Designing a minibinder for a Rhizobium DUF7079 protein

The target is a DUF7079 domain-containing protein from Rhizobium, possibly just one domain of it.

Target sequence: MTQIASLDVQRRLPVWHALSDVFLDTELQARDYHRIARTLDISGYSLAELRSILEDEVAPAFASNLWSVTGEWAGWSENDVQTIMLKSLSRRRLPLLSWLKWLMRRRHIEQEWEKIEQFLKQG

Starting design: MSKEEKEKEEKELKEFIDKKEKEIYKLLVKIKKEMFKKNINKKKVKKLVDEIKKIYDEMYDKARKQGYNPGLARQRFFDFLQDIIDIVDKQ

Predicted starting complex, target first:
Amino acid sequence: MTQIASLDVQRRLPVWHALSDVFLDTELQARDYHRIARTLDISGYSLAELRSILEDEVAPAFASNLWSVTGEWAGWSENDVQTIMLKSLSRRRLPLLSWLKWLMRRRHIEQEWEKIEQFLKQG
Amino acid sequence: MSKEEKEKEEKELKEFIDKKEKEIYKLLVKIKKEMFKKNINKKKVKKLVDEIKKIYDEMYDKARKQGYNPGLARQRFFDFLQDIIDIVDKQ
């Protein structure tokens, strides 16, 4: 079974969907950050919770797209995001490369979160 | 190209990429193990990075020949590999 209760999934899914765009094989524009920020703002999660959801839940599922030669550039549907996230959260995480995986993605996550946070503070 | 030919080509590309990504993973494991040694063999790490770059470009070139147009992926991946080199050089 999944590690997340179905109620948490319904609340989390719009946040997962918005944050998945951070990992597209394209440079996001201001309108994309506005859309993401609006979704995060109405979610009811704190900034600290949203940062943790990005780094601990969404990035493990989607960060490989940053380096994929056949990567998604137009966006995932909400149904695809749910499927990907539930599969990712059910997997046993192997610590052997955890430091390297963190290193691979930390610069991108920090830069993208700073942009998102700026749009959240603006409104 | 027929629908069946295109589907076969995409399946073969996926299998090729899966194989090459597993090879890269194994090399990254070797790099991690070396980076945590007391006395790091810097030449070994740099050679492993160069091997990974070649494997990545095999995937990149094959994907491009089949019509994929990776945007920032190669730059992002090679930047990560350079971060490894920079860490090792500071040791």

The 91-residue binder uses three helices. The first lies against target Leu96, Leu97, Trp99 and Leu100, and the second meets target Trp67 and Val69. The third runs from the target's loop at Leu24 to Glu27, past Trp67, to Leu103, Met104 and Arg107. All structures and binding effects here are computed, and none is measured.

Replacements are always in the binder. Each mutant is built on, and compared with, the best design so far.

1. Problem: Do serine in place of Tyr56, tyrosine in place of Ala63 and alanine in place of Phe77 leave binding unchanged? Solution: No, predicted binding falls sharply, and no reliable complex emerges. Tyr56 hydrogen-bonded to the target's Trp67 backbone and, like Ala63, touched target Val69, while Phe77 rested on target Trp67 and Met104. Removing two rings and enlarging a small side chain plausibly spoils this fit.

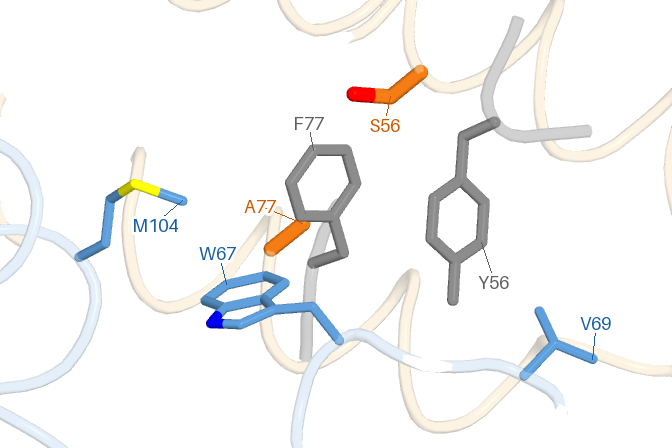
Alanine replacing Phe77 and serine replacing Tyr56 near target Trp67, Val69 and Met104, with old side chains gray, new ones orange and target residues blue. The close-ups each come from a single predicted structure, whose polar contacts are dashed; the discussion ignores those that don't recur across predictions.

2. Problem: True or false: with glutamine in place of Lys32 and valine in place of Ile84, the mutant binds less tightly. Solution: False; it is predicted to bind more tightly, and both replacements are carried forward. Lys32 hydrogen-bonded to the target's Leu96 backbone; Gln32 instead bonds to the backbone of target Trp99 and Leu100. A neutral side chain may suit this greasy patch better. Position 84 only grazes the target either way.

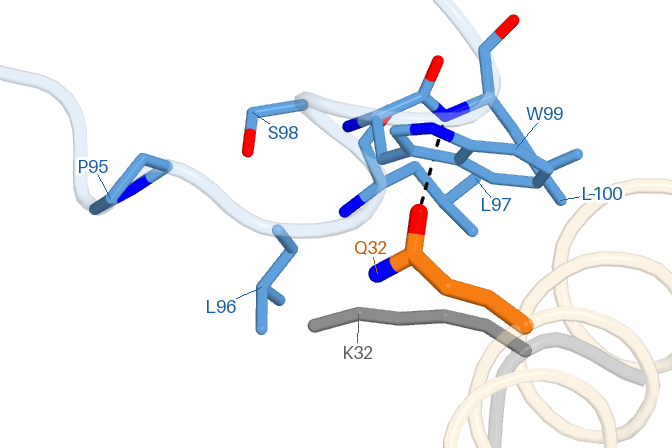
Glutamine replacing Lys32 beside target Pro95 through Leu100.

3. Problem: Do glutamine in place of Met59 and asparagine in place of Gln91 weaken or strengthen the association? Solution: They weaken it in the prediction. Position 91 has no stable target contact. Gln59 still touches target Val69, but a polar amide is probably a poorer partner for valine than methionine is.

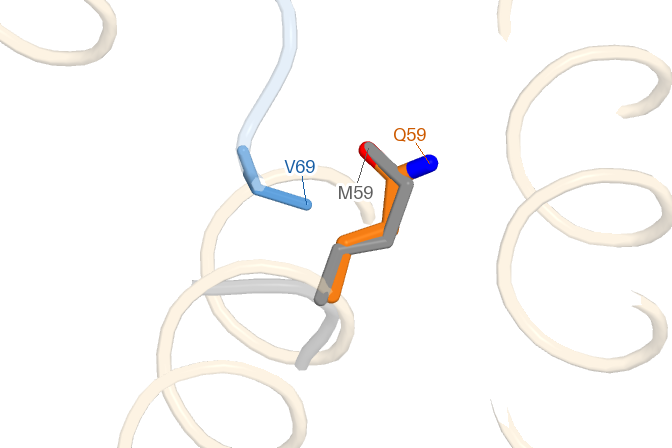
Glutamine replacing Met59 beside target Val69.

4. Problem: What is the verdict on phenylalanine in place of Tyr56, glutamine in place of Leu72 and methionine in place of Phe77? Solution: Unfavourable, with much weaker predicted binding. Lacking a hydroxyl, Phe56 loses the hydrogen bond to target Trp67. Gln72 leaves target Thr26 and Glu27, and Met77 misses target Met104. New polar contacts from binder Arg76 apparently cannot compensate.

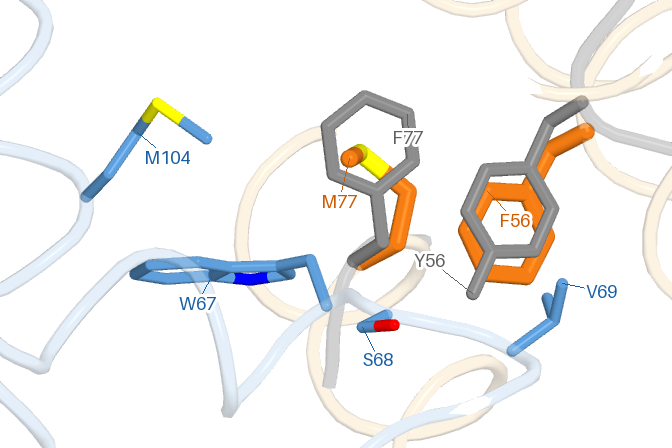
Phenylalanine replacing Tyr56 and methionine replacing Phe77 near target Trp67, Val69 and Met104.

5. Problem: Do valine in place of Ile31 and threonine in place of Ala73 leave binding unchanged? Solution: No, computed binding goes down. Val31 gains contact with target Leu100. Ala73 touched only target Trp67, whereas Thr73 also reaches Asp25, Leu66 and Ser68, hydrogen-bonding to the last one's backbone. These gains do not explain the decline, though both new residues are relatively poor helix formers.

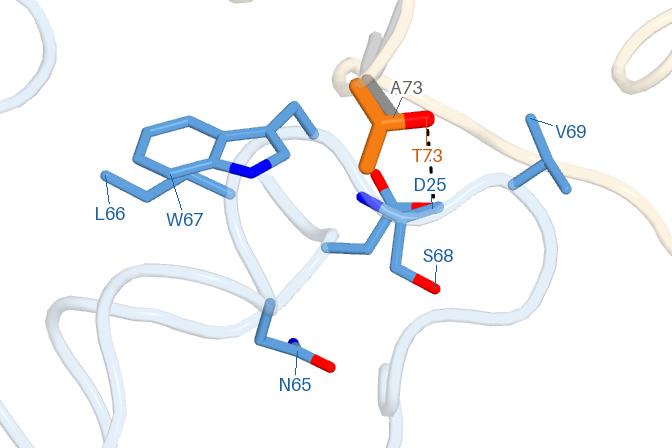
Threonine replacing Ala73 near target Asp25 and Asn65 through Val69.

6. Problem: True or false: valine in place of Leu72 and leucine in place of Ile87 loosen binding. Solution: True, according to the prediction. Leu87 keeps its contacts with target Trp99 and Leu103. Val72 retains target Thr26 and adds a backbone hydrogen bond to Asp25, but loses Glu27, so its shorter reach may be the cost.

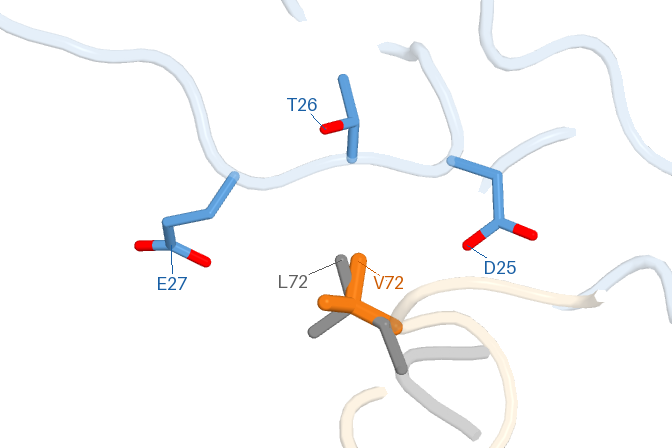
Valine replacing Leu72 beside target Asp25, Thr26 and Glu27.

7. Problem: Do alanine in place of Met59 and phenylalanine in place of Leu72 weaken or strengthen the association? Solution: They are predicted to weaken it greatly. Ala59 still meets target Val69, and Phe72 keeps target Thr26 and Glu27 while adding a backbone hydrogen bond to Asp25. The contacts leave this unexplained, although alanine offers much less nonpolar surface.

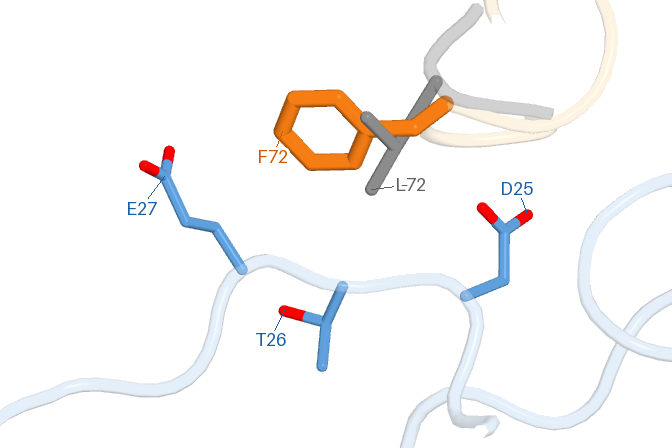
Phenylalanine replacing Leu72 beside target Asp25, Thr26 and Glu27.

8. Problem: What is the verdict on isoleucine in place of Tyr68 and alanine in place of Phe77? Solution: Strongly unfavourable for modelled binding. Loop position 68 lets go of target Thr70, and binder Ala63 loses target Val69. Ala77 only brushes target Trp67 and misses Met104, probably leaving a gap where the ring sat.

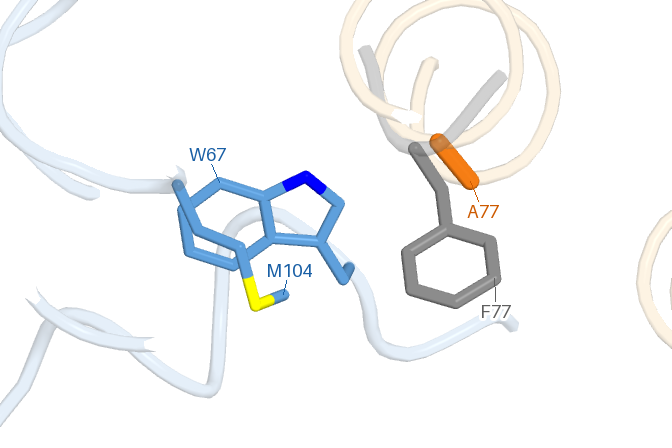
Alanine replacing Phe77 near target Trp67 and Met104.

9. Problem: Do alanine in place of Leu13 and histidine in place of Gln32 leave binding unchanged? Solution: Yes, predicted binding is about the same, and Leu13 and Gln32 stay. Leu13 only grazed target Thr70. His32 keeps target Leu97 and Leu100 without glutamine's hydrogen bonds, suggesting that those bonds are dispensable.

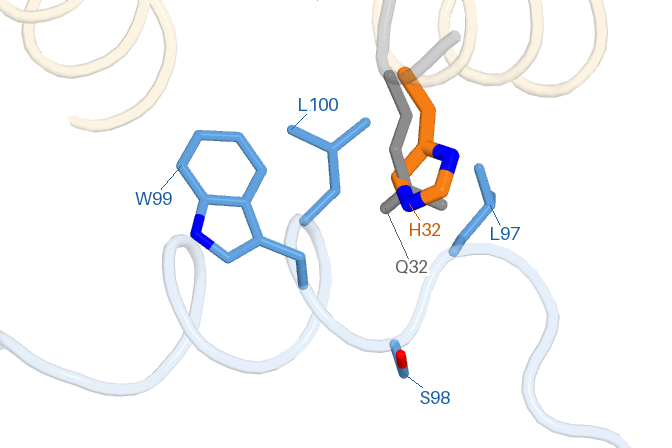
Histidine replacing Gln32 beside target Leu97 through Leu100.

10. Problem: True or false: valine in place of Tyr56 and lysine in place of Arg76 loosen binding. Solution: True; predicted binding is far weaker, with no trustworthy arrangement of the chains. Valine cannot make tyrosine's hydrogen bond to target Trp67. Arg76 bonded to the target's Leu24 backbone and touched Leu66; lysine keeps the charge but lacks arginine's broad hydrogen-bonding tip. Either could be responsible.

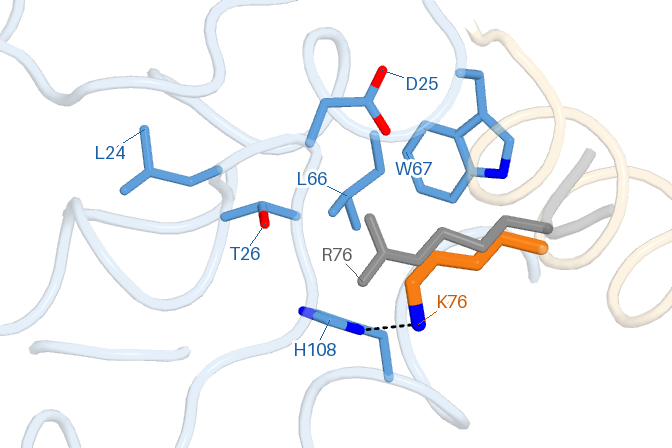
Lysine replacing Arg76 near target Leu24, Asp25, Leu66 and Trp67.

11. Problem: Do phenylalanine in place of Leu28, valine in place of Tyr56 and tyrosine in place of Ala63 weaken or strengthen the association? Solution: They weaken it severely in the model, which cannot place the binder reliably. Leu28 sat against target Leu97 and Leu100. The other two replacements both alter the fit around target Val69, so phenylalanine's own effect is unknown.

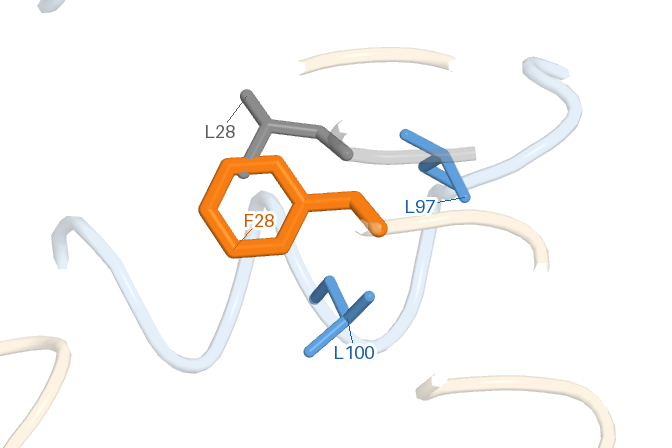
Phenylalanine replacing Leu28 near target Leu97 and Leu100.

12. Problem: What is the verdict on valine in place of Gln32 and tyrosine in place of Arg76? Solution: Unfavourable, with a large predicted loss. Val32 trades hydrogen bonds for nonpolar contact, and binder Leu28 and Val29 lose target Leu97. Tyr76 keeps target Leu66 but drops the bond to Leu24. Since mutant 9 tolerated losing glutamine's bonds, position 76 is the likelier cause.

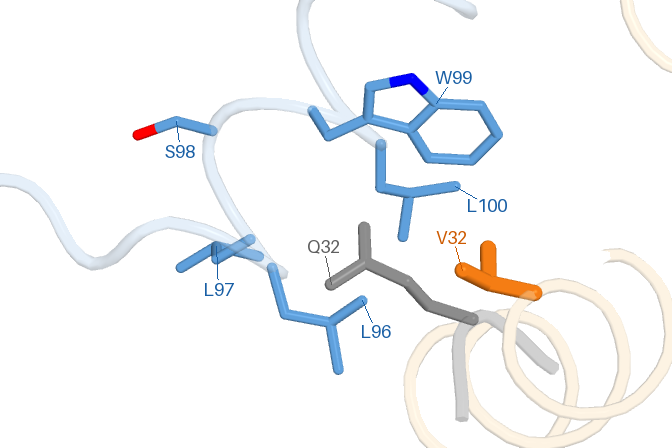
Valine replacing Gln32 beside target Leu96 through Leu100.

13. Problem: Do valine in place of Ile52, valine in place of Gln66 and isoleucine in place of Val84 leave binding unchanged? Solution: Yes, essentially, in the prediction, and none is kept. Positions 52 and 66 make no lasting target contact, while the restored Ile84 rests on target Leu100. This hints that mutant 2 owed more to position 32.

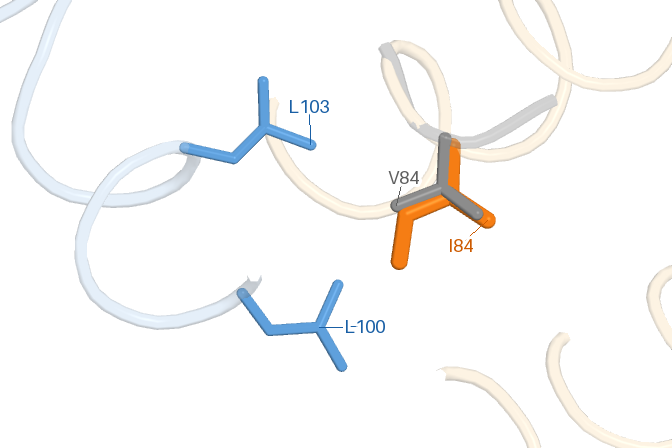
Isoleucine replacing Val84 near target Leu100 and Leu103.

14. Problem: True or false: phenylalanine in place of Ile31 and glutamine in place of Ala63 loosen binding. Solution: True, and the predicted drop is large. Phe31 reaches target Leu100, and Gln63 adds a hydrogen bond to the target's Val69 backbone. However, binder Tyr68, Pro70 and Ile87 lose target Thr70, Val69 and Leu103 respectively. The added bulk may wedge the surfaces apart.

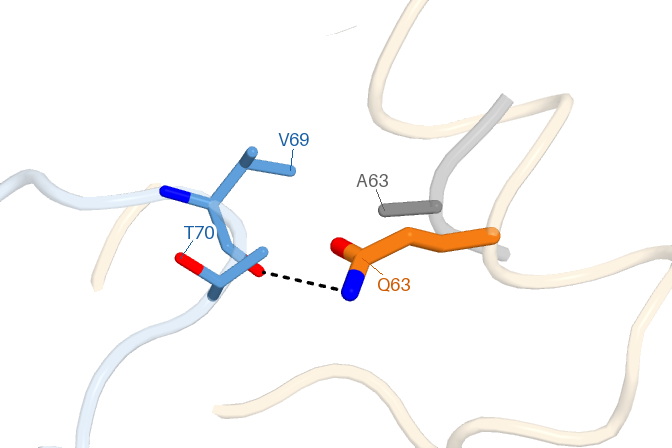
Glutamine replacing Ala63 beside target Val69 and Thr70.

15. Problem: Do leucine in place of Gln32 and histidine in place of Ala73 weaken or strengthen the association? Solution: Neither, as computed, and the best design so far stands. Leu32 shifts onto target Leu96 and Trp99 without hydrogen bonds, and binder Leu28 and Val29 lose target Leu97. His73 keeps target Trp67 and adds hydrogen bonds to Asp25 and the Ser68 backbone. Gains and losses may cancel.

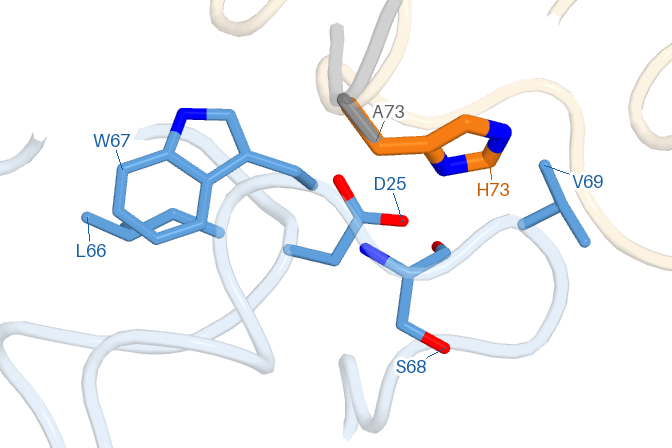
Histidine replacing Ala73 near target Asp25 and Leu66 through Val69.

16. Problem: What is the verdict on aspartate in place of Asn41, aspartate in place of Gly71 and glutamine in place of Asp79? Solution: Favourable; predicted binding improves, and all three are carried forward. Neither new aspartate steadily touches the target. Unlike Asp79, the longer Gln79 lies against target Arg107, the salt-bridge partner of binder Asp83. That contact may help, but its effect is not isolated.

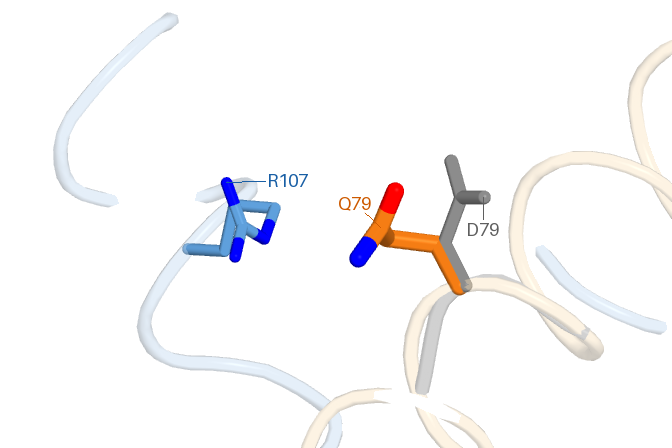
Glutamine replacing Asp79 beside target Arg107.

17. Problem: Do threonine in place of Ser2, glutamine in place of Glu23 and phenylalanine in place of Tyr25 leave binding unchanged? Solution: Yes, expected binding is roughly equal, and none is kept. Positions 2 and 23 stay clear of the target. Phe25 retains target Leu97 and adds Leu96, so the hydroxyl seems unnecessary against these leucines.

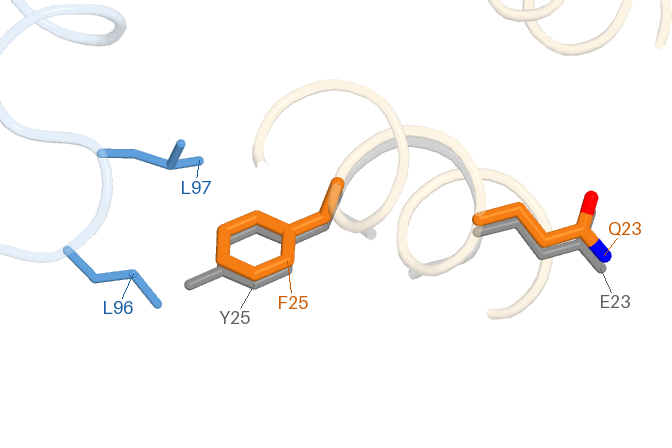
Phenylalanine replacing Tyr25 and glutamine replacing Glu23, shown with target Leu96 and Leu97.

The best design overall is mutant 16, which carries Gln32, Asp41, Asp71, Gln79 and Val84. It has a confidently modelled interface and is predicted to bind better than the start.

Final design: MSKEEKEKEEKELKEFIDKKEKEIYKLLVKIQKEMFKKNIDKKKVKKLVDEIKKIYDEMYDKARKQGYNPDLARQRFFQFLQDVIDIVDKQ

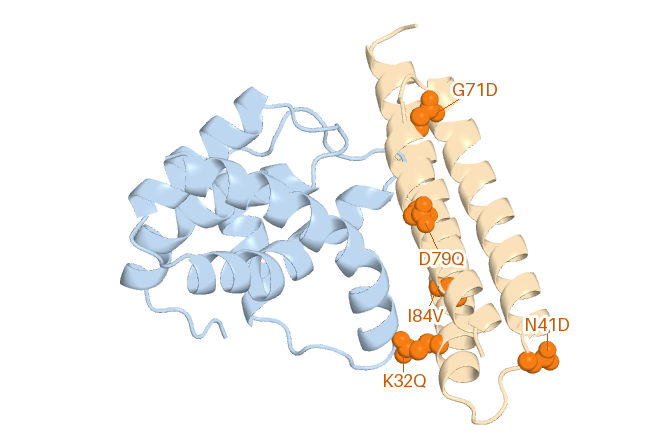
The final complex, with the target pale blue, the binder pale orange and side chains that differ from the start as orange spheres.

Because replacements always came in groups, preferences at single positions are inferences. Around target Trp67 and Val69, the predictions favour a binder with hydrogen-bonding Tyr56, aromatic Phe77, nonpolar Met59 and small Ala63. Along the target's Leu24 to Glu27 loop, they favour Leu72 for packing and Arg76 for its bond to the backbone.

The target's greasy stretch from Leu97 to Met104 suits the binder's nonpolar Leu28, Val29, Met35, Phe36, Phe80 and Ile87, with an uncharged residue such as glutamine at 32. Target Arg107 pairs with binder Asp83, flanked by Gln79. The predictions argue against trimming the rings at 56 and 77, replacing Arg76, enlarging Ala63, or adding contacts at the expense of the existing fit.